The target is a CYTH domain-containing protein.

Target sequence: MKNIEFKVSLGDKIVSPGKLKNLGAVYEGRLTQRDIYFNCKKGRIKLRFLNGKKAELIFYKRADNKKSRVSNYQILEMGLAYARPILSILNQSLGKRATVEKSRELWVYKHTRIHLDRVKKLGNYLELETAIGGISWKNGMAEHLKVKSGLGLNIFKSVSESYEDLIKFLNN

Starting binder sequence: ELRFRIDESETARKFRRTLERFFRAVRKLNSSDDDDDVDVFSDETKDALIDALEKKPEEKRRRRRRRR

Modelled complex:
């Protein structure tokens, strides 16, 4: 799956629900994620805690086009009580690489997912993902630009790094 | 995307099978690109994970001081 992707740093600012509603976006929910990344020679391995209620051990291959839908990852779902010994064992055997904690609010406009992220230690971010697998590139780009303009994103600094990368940089 | 689930209601034998299927799936995915057979998990790590999950990680610290 191909996406047109964009991320900005909002600093301490927010994008108001009013702007999202005026654009025509629909609120789809909020979740919290705490991702603990472990060292891995090939691929990526992380333990994700979701909404403080369950966990997922996730393995996936890092492709050079991370914007693509990763169709090749393996997920082991479990309750929190099972995740604690897994965290300990993986930390001891592989070593912790980074931790990323965020609260994500999801809004959707047509083919575009709008992520309002509050990332611990990093601040507020907005991510856009416009899916173009079912529409033309031209129509996807037009939608993408309409969302950027409708939310006034041009005044914010764009960010190409992943949250994992940003957290690692911060800890150095 | 393949999903494996550890269910609280399952026996230790089912936990082991589920975890072993997950390890095989991870190894297979990791090997598909360049024929190098690189296992993410050492045998020691796999054994530790299996052992930890078979014990059913219940937090049983309650004493019978407040039974209601």
């Amino acid at each position: 799956m191909k996406n047109i992707e964009f991320k900005v740093s909002l600093g301490d600012k927010i994008v108001s629900p009013g702007k999202l509603k005026n654009l025509g976006a629909v609120y789809e929910g909020r979740l919290t994620q705490r991702d603990i990344y472990f060292n891995c020679k090939k691929g990526r391995i992380k333990l994700r805690f979701l909404n403080g209620k369950k966990a997922e051990l996730i393995f996936y291959k890092r492709a050079d086009n991370k914007k693509s839908r990763v169709s090749n990852y393996q997920i082991l779902e479990m309750g929190l009580a099972y995740a604690r010994p897994i965290l300990s064992i993986l930390n001891q055997s592989l070593g912790k690489r980074a931790t990323v904690e965020k609260s994500r609010e999801l809004w959707v406009y047509k083919h575009t997912r709008i992520h309002l992220d509050r990332v611990k230690k990093l601040g507020n971010y907005l991510e856009l993902e416009t899916a173009i697998g079912g529409i033309s590139w031209k129509n996807g780009m037009a939608e993408h630009l309409k969302v950027k303009s409708g939310l006034g994103l041009n005044i914010f600094k764009s960010v190409s790094e992943s949250y994992e990368d940003l957290i690692k940089f911060l800890n150095n | 995307e393949l999903r494996f689930r550890i269910d609280e209601s399952e026996t230790a034998r089912k936990f082991r099978r589920t975890l072993e299927r997950f390890f095989r799936a991870v190894r297979k995915l990791n090997s598909s690109d360049d024929d190098d057979d690189v296992d993410v998990f050492s045998d020691e790590t796999k054994d530790a994970l299996i052992d930890a999950l078979e014990k059913k990680p219940e937090e049983k610290r309650r004493r019978r001081r407040r039974r209601r």

All structures and binding effects described here are predicted by computation, and none has been measured in a laboratory.

## Mutant 1: A48->V + L49->G

With A48->V + L49->G in the binder's second helix, the modelled interface deteriorates sharply. In the starting design, A48 rests against target I89, and L49 against target I86 and I89. The mutant cannot be placed reliably on the target, so its contacts are unknown. Glycine removes a hydrophobic side chain and both new residues favor a helix less, so either substitution could be responsible. The starting design remains the template, the best design so far and the basis for the next mutant.

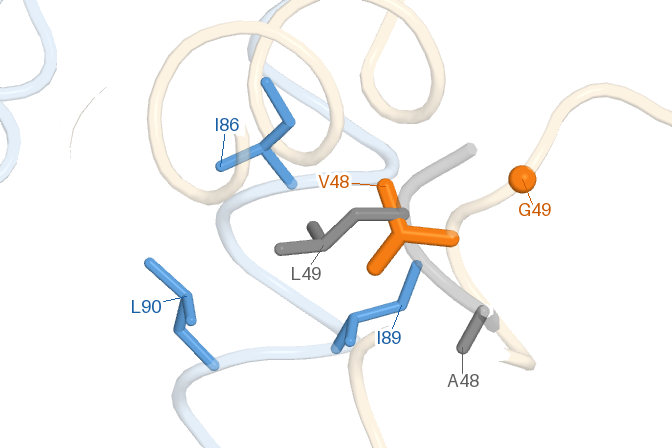
A48->V + L49->G laid onto the template's pose near target I86, I89 and L90, with old side chains gray, new ones orange and target residues blue. The close-ups each come from a single predicted structure, whose polar contacts are dashed; the text counts only contacts that most of the models share.

## Mutant 2: F4->V + D34->Y

F4->V + D34->Y leaves the modelled interface about the same, and the template stands. In the binder's strand, valine keeps the backbone hydrogen bonds to target I75 and E77 and still touches L76, suggesting that a ring is unnecessary here. Loop residue 34 gives up its salt bridge to target K42, and those from binder R5 to target E77 and binder D33 to target K61 also disappear, at little net cost.

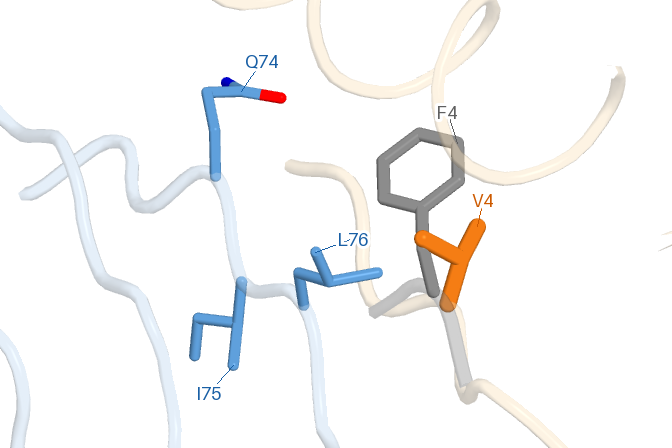
F4->V beside target Q74, I75 and L76.

## Mutant 3: I6->L + P57->G

The modelled interface improves with I6->L + P57->G. Just past the binder's strand, L6 retains the contact with target L76 and the backbone hydrogen bond to E77, but meets M78 in place of Y82. In the second helix, P57 lies against target A81 and Y82, whereas glycine only grazes Y82. Leucine may fit the hydrophobic patch better, or losing proline may relax the helix; the effects cannot be separated. Both substitutions enter the template.

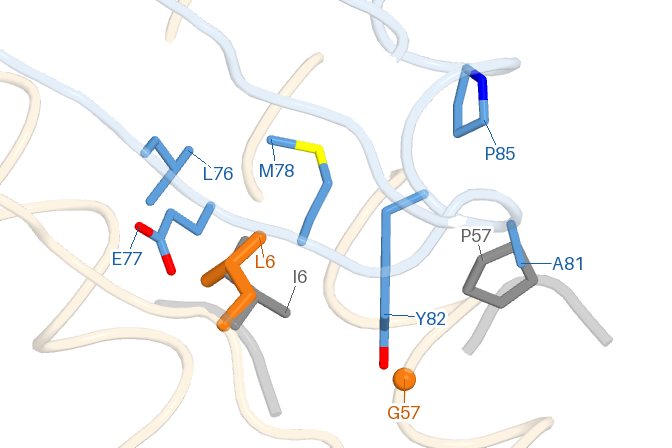
I6->L + P57->G with target L76, E77, M78, A81, Y82 and P85.

## Mutant 4: L2->T + L29->Y

After L2->T + L29->Y, the modelled interface is essentially unchanged. Near the binder's N-terminus, T2 keeps the backbone hydrogen bond to target I75 and adds one to Y73. In the first helix, Y29 preserves leucine's contacts with target F59, N72 and Q74, reaches Y60 and K61, and forms hydrogen bonds with K61 and N72. Binder F4, however, loses target L76. The added contacts bring no net benefit, and neither substitution is kept.

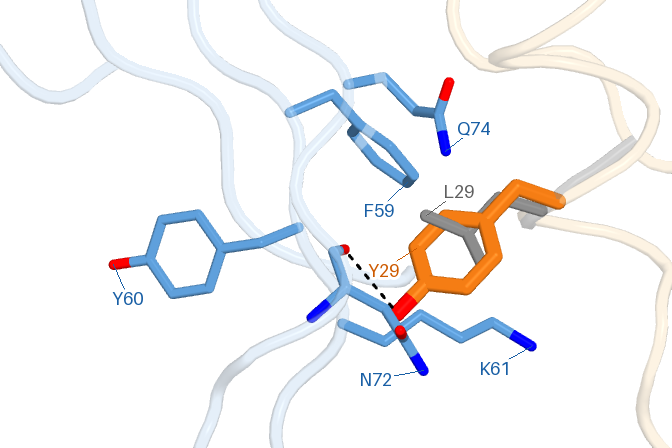
L29->Y among target F59, Y60, K61, N72 and Q74.

## Mutant 5: L2->A

L2->A improves the modelled interface and joins the template. The leucine's only steady interaction is a backbone hydrogen bond to target I75. Alanine preserves it and also touches target M1, while binder L29 picks up target Y73. A position that works mainly through its backbone probably has little use for a bulky side chain, and a smaller one may let the chain end settle more easily.

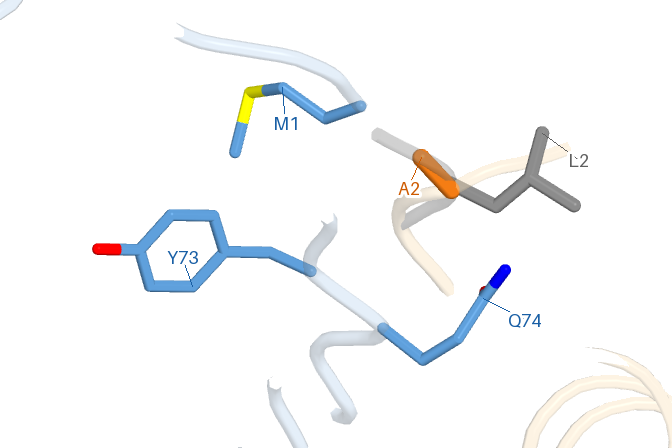
L2->A near target M1, Y73 and Q74.

## Mutant 6: L29->Y

When L29->Y is made alone, the modelled interface deteriorates, so leucine stays. Tyrosine again reaches target Y60 and K61 and hydrogen-bonds to the N72 backbone, but it loses Y73. Binder residues 1 to 3 gain contacts, while binder A25 leaves target Q74 and binder E8 leaves target Y82. The larger ring may shift how the binder sits. In mutant 4, a benefit from shrinking residue 2 could have masked this cost.

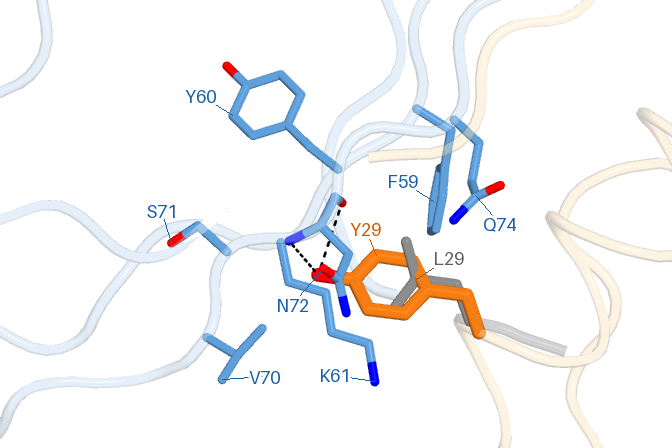
L29->Y with target F59, Y60, K61, N72 and Q74 around it.

## Mutant 7: A2->T

The modelled interface holds steady with A2->T. Like alanine, threonine touches target M1 and forms the backbone hydrogen bond to I75. This fits the idea that position 2 benefits from being smaller than leucine, with no particular need for a hydroxyl. The template keeps alanine.

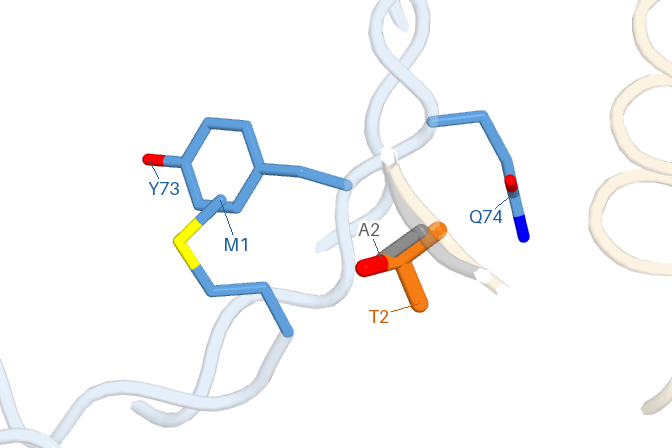
A2->T next to target M1, Y73 and Q74.

## Mutant 8: L49->W

L49->W makes the modelled interface deteriorate severely and is dropped. Tryptophan keeps leucine's contacts with target I86 and I89 and extends to L57, and binder R3, R5 and L6 gain contacts too. The contacts alone do not explain the decline. One possibility is that the rigid indole is too large for the space between the binder's second helix and the target's helix.

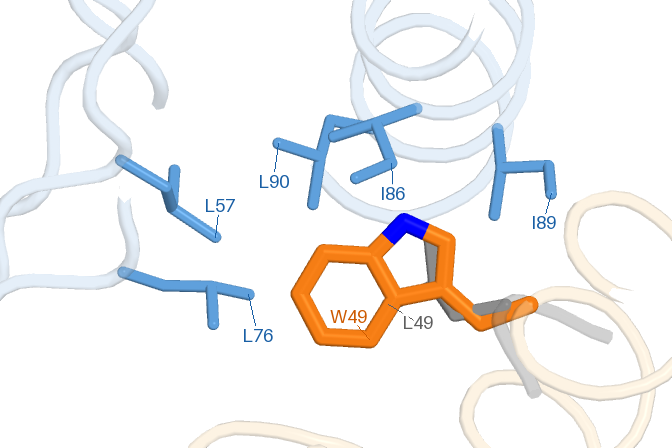
L49->W among target L57, L76, I86, I89 and L90.

## Mutant 9: R5->Y + N30->V

R5->Y + N30->V makes no appreciable difference to the modelled interface. On the binder's strand, R5 only brushes target L76 and E77, while tyrosine lies against E77. In the first helix, V30 stays in contact with target K42 and F59 but lacks the hydrogen bond that N30 makes with K61, and binder L29 loses target Q74. Either both positions are tolerant or their effects cancel, and the template is retained.

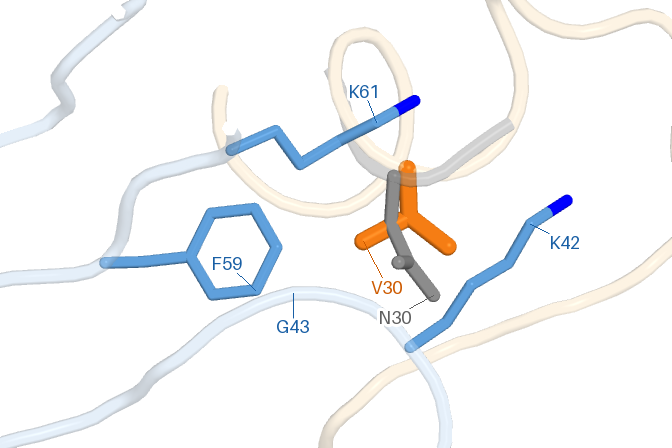
N30->V beside target K42, G43, F59 and K61.

## Mutant 10: K60->A

With K60->A, the modelled interface stays about level. This lysine in the binder's second helix leans on target A81, whereas alanine merely skims Y82. Nearby, binder K56 gains a contact with target P85. The long side chain at position 60 appears dispensable, but removing it offers no advantage, so it remains in the template.

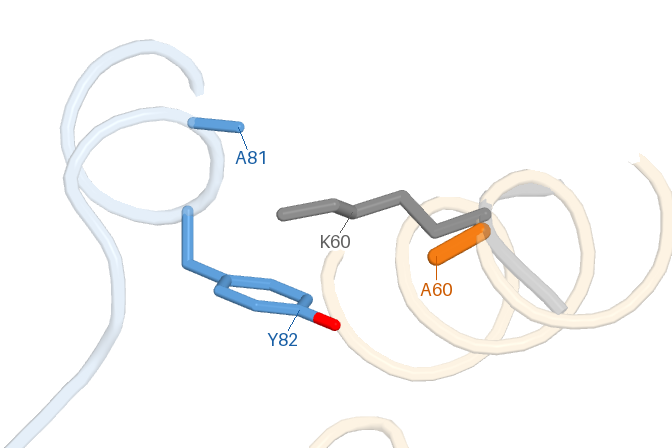
K60->A near target A81 and Y82.

## Mutant 11: R3->M + F22->V

The modelled interface deteriorates greatly under R3->M + F22->V, and the pair is discarded. In the template, strand residue R3 forms salt bridges with target E56 and E77 and lies along M1 and I75. From the first helix, F22 nestles against target L57, Q74, I75 and L76. No dependable bound arrangement emerges for the mutant. Methionine lacks the charge and valine lacks the ring's reach, so either loss, or both, could account for the result.

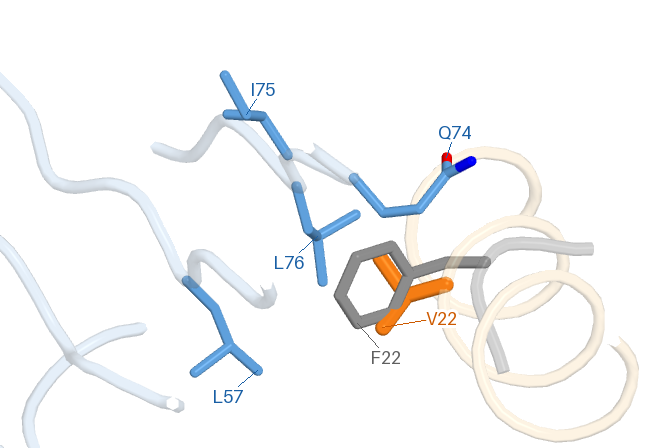
F22->V laid onto the template's pose, with target L57, Q74, I75 and L76.

## Mutant 12: F4->D

F4->D causes a large deterioration of the modelled interface and is not kept. The backbone hydrogen bonds to target I75 and E77 survive, but the side-chain contact with L76 is gone. Elsewhere, binder V26 loses target Q74 and binder V38 gains target K42. Since valine is tolerated here in mutant 2, the likely problem is a charge beside a hydrophobic patch, perhaps compounded by aspartate's low preference for strands.

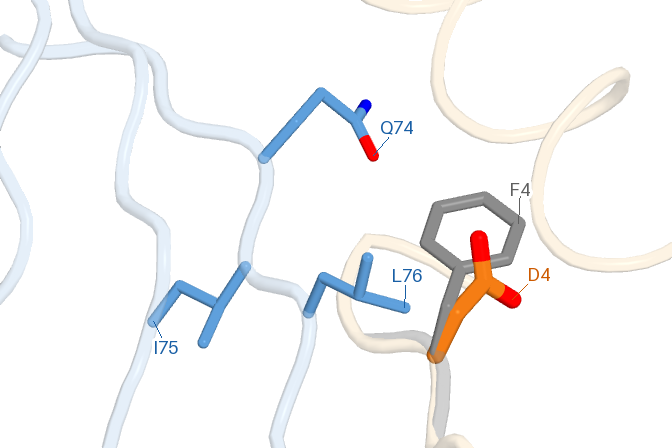
F4->D alongside target Q74, I75 and L76.

## Mutant 13: L53->F

On making L53->F, the modelled interface deteriorates. Leucine in the binder's second helix sits against target Y82 and I86, and phenylalanine keeps both while adding M78. No lost contact explains the outcome, though a flat, larger ring may fit this spot less comfortably than a branched aliphatic chain. The template retains L53.

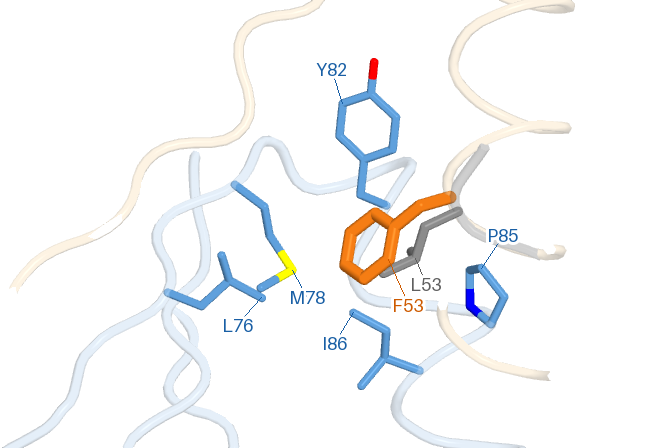
L53->F among target L76, M78, Y82, P85 and I86.

## Mutant 14: F22->Y + L29->Y

With F22->Y + L29->Y, the modelled interface deteriorates, and both are set aside. Y22 keeps the phenylalanine's contacts and adds hydrogen bonds to the backbone of target L57 and Q74. Y29 hydrogen-bonds with target K61 and N72 but loses Y73, and binder A25 again parts from target Q74. Because L29->Y is unfavorable alone, the decline cannot be pinned on F22->Y. New hydrogen bonds need not pay off, since polar groups must shed water to form them.

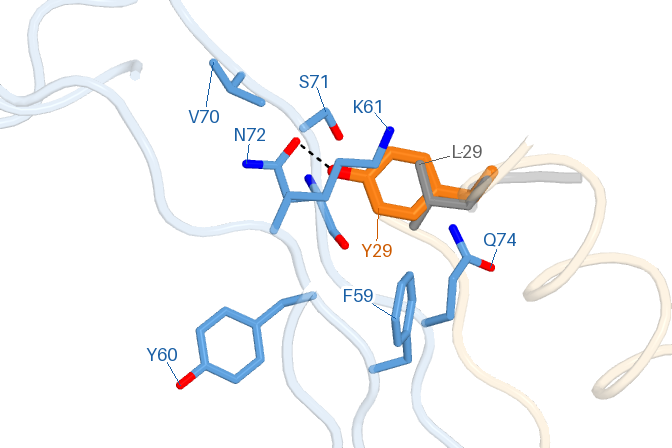
L29->Y facing target F59, Y60, K61, N72 and Q74.

## Mutant 15: F15->E

F15->E leaves the modelled interface much as it is. The phenylalanine, in the binder's first helix, touches target Y82, and glutamate maintains that contact while adding a hydrogen bond to it. Binder R5 and L6 gain contacts with target E77 and Y82, respectively. An acid is probably acceptable here, unlike at position 4, because tyrosine offers a polar partner. The template is unchanged.

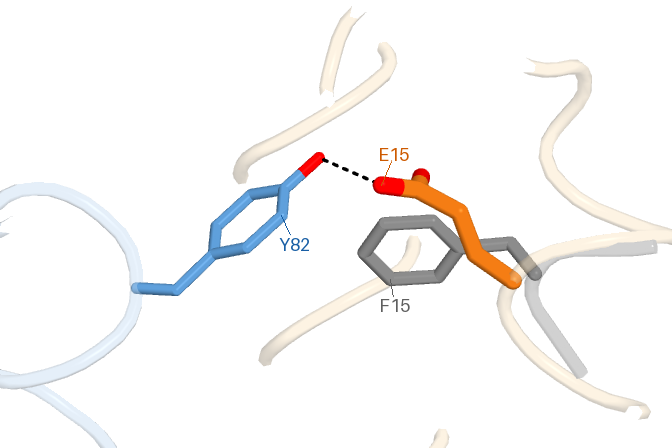
F15->E beside target Y82.

## Mutant 16: L6->E + K56->F

A steep deterioration of the modelled interface follows L6->E + K56->F, so neither is adopted. E6 loses leucine's contacts with target L76 and M78 and the backbone hydrogen bond to E77. Binder A2 and R3 also let go of target I75, and R3 loses its salt bridge to target E56. In the second helix, F56 keeps target Y82 and adds A81, while binder F15 and T18 now meet target L76. The pattern suggests that a charge at position 6 loosens the strand pairing, although K56->F may share the blame.

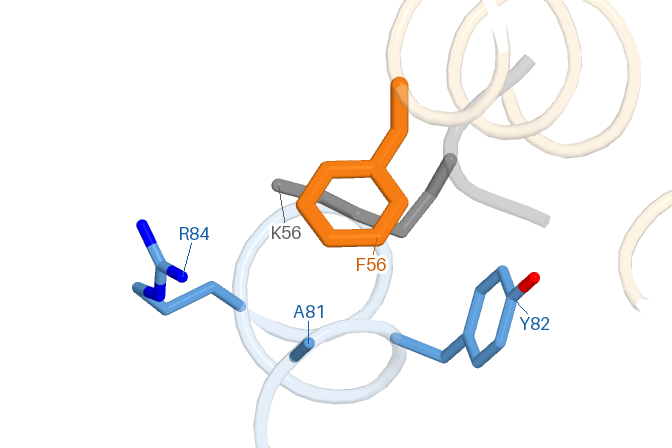
K56->F near target A81, Y82 and R84.

## Mutant 17: R21->D + L49->I

The modelled interface is little altered by R21->D + L49->I, and the template stands. Position 21 in the binder's first helix has no lasting target contact with either side chain. I49 meets target I86 and I89 just as leucine does, and binder L53 gains target P85. Set beside the glycine and tryptophan mutants, this suggests that position 49 needs a hydrophobic side chain of about leucine's size.

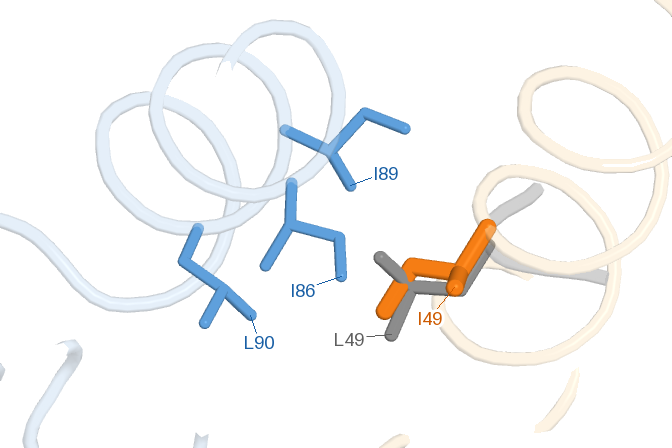
L49->I against target I86, I89 and L90.

## Mutant 18: F15->L + A25->Y

F15->L + A25->Y yields a modelled interface comparable to the template's and is not carried forward. Both first-helix positions keep their partners, target Y82 for residue 15 and target Q74 for residue 25. Binder E1 and N30 gain hydrogen bonds to target Q74 and K42, respectively, and binder L6 reaches target Y82. Both substituted sites seem to have room for varied side chains.

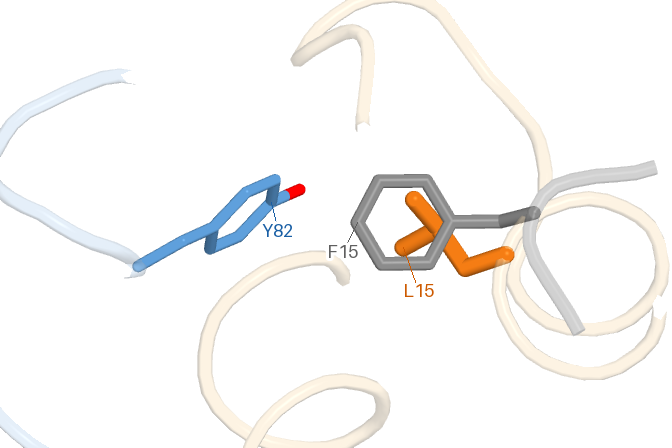
F15->L next to target Y82.

## Mutant 19: E1->A + L53->A

Under E1->A + L53->A, the modelled interface deteriorates, and the template is kept. Binder residue 1 trades a faint touch on target Q74 for contact with Y73. A53 loses target I86 and scarcely reaches Y82, and new contacts from binder R5, L6 and L19 do not compensate. Lost hydrophobic packing at position 53 is the likelier cause, though that substitution is not tested alone.

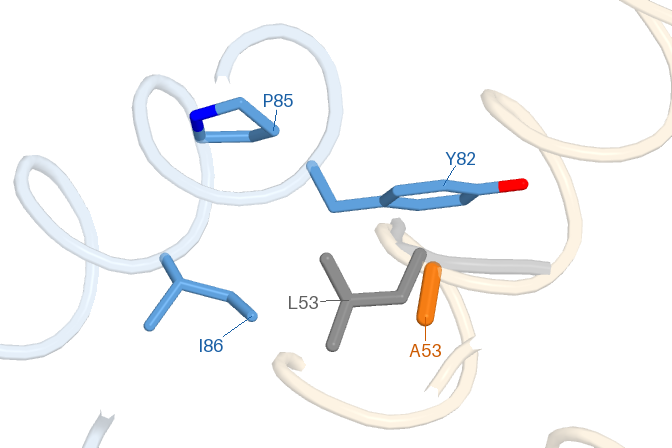
L53->A with target Y82, P85 and I86.

## The final design

The best design is mutant 5, which carries L2->A + I6->L + P57->G. Its modelled interface is greatly improved over the starting design's and is predicted with confidence.

Final binder sequence: EARFRLDESETARKFRRTLERFFRAVRKLNSSDDDDDVDVFSDETKDALIDALEKKGEEKRRRRRRRR

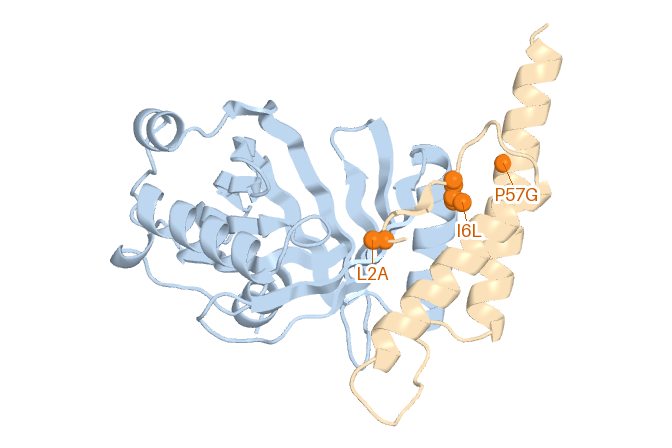
The final complex, with the target pale blue, the binder pale orange and the substituted positions 2, 6 and 57 as orange spheres.

## What this target wants from a binder

The predictions favor a binder whose residues 2 to 6 pair, backbone to backbone, with the target strand at I75 and E77. Position 2 does best with a small residue such as alanine or threonine. Positions 4 and 6 appear to need hydrophobic side chains around target L76 and M78: phenylalanine or valine at 4, and leucine at 6, whose benefit is seen only together with glycine at 57. Arginine at 3, facing target E56 and E77, and phenylalanine at 22, against target L57 and Q74 to L76, are worth preserving, as replacing them together is very costly in the models.

In the binder's helices, the predictions favor medium-sized aliphatic side chains: leucine at 29 against target F59, leucine or isoleucine at 49 against target I86 and I89, and leucine at 53 against target Y82 and I86. Binder positions 5, 15, 21, 25, 30, 34 and 60 look more permissive, although most are changed only in pairs.

The changes to avoid are acidic residues at 4 and probably 6, the larger aromatics tried at 29, 49 and 53, and probably very small residues at 49 and 53. Predicted binding to this target seems to depend more on well-sized hydrophobic side chains and an intact strand pairing than on extra contacts or hydrogen bonds.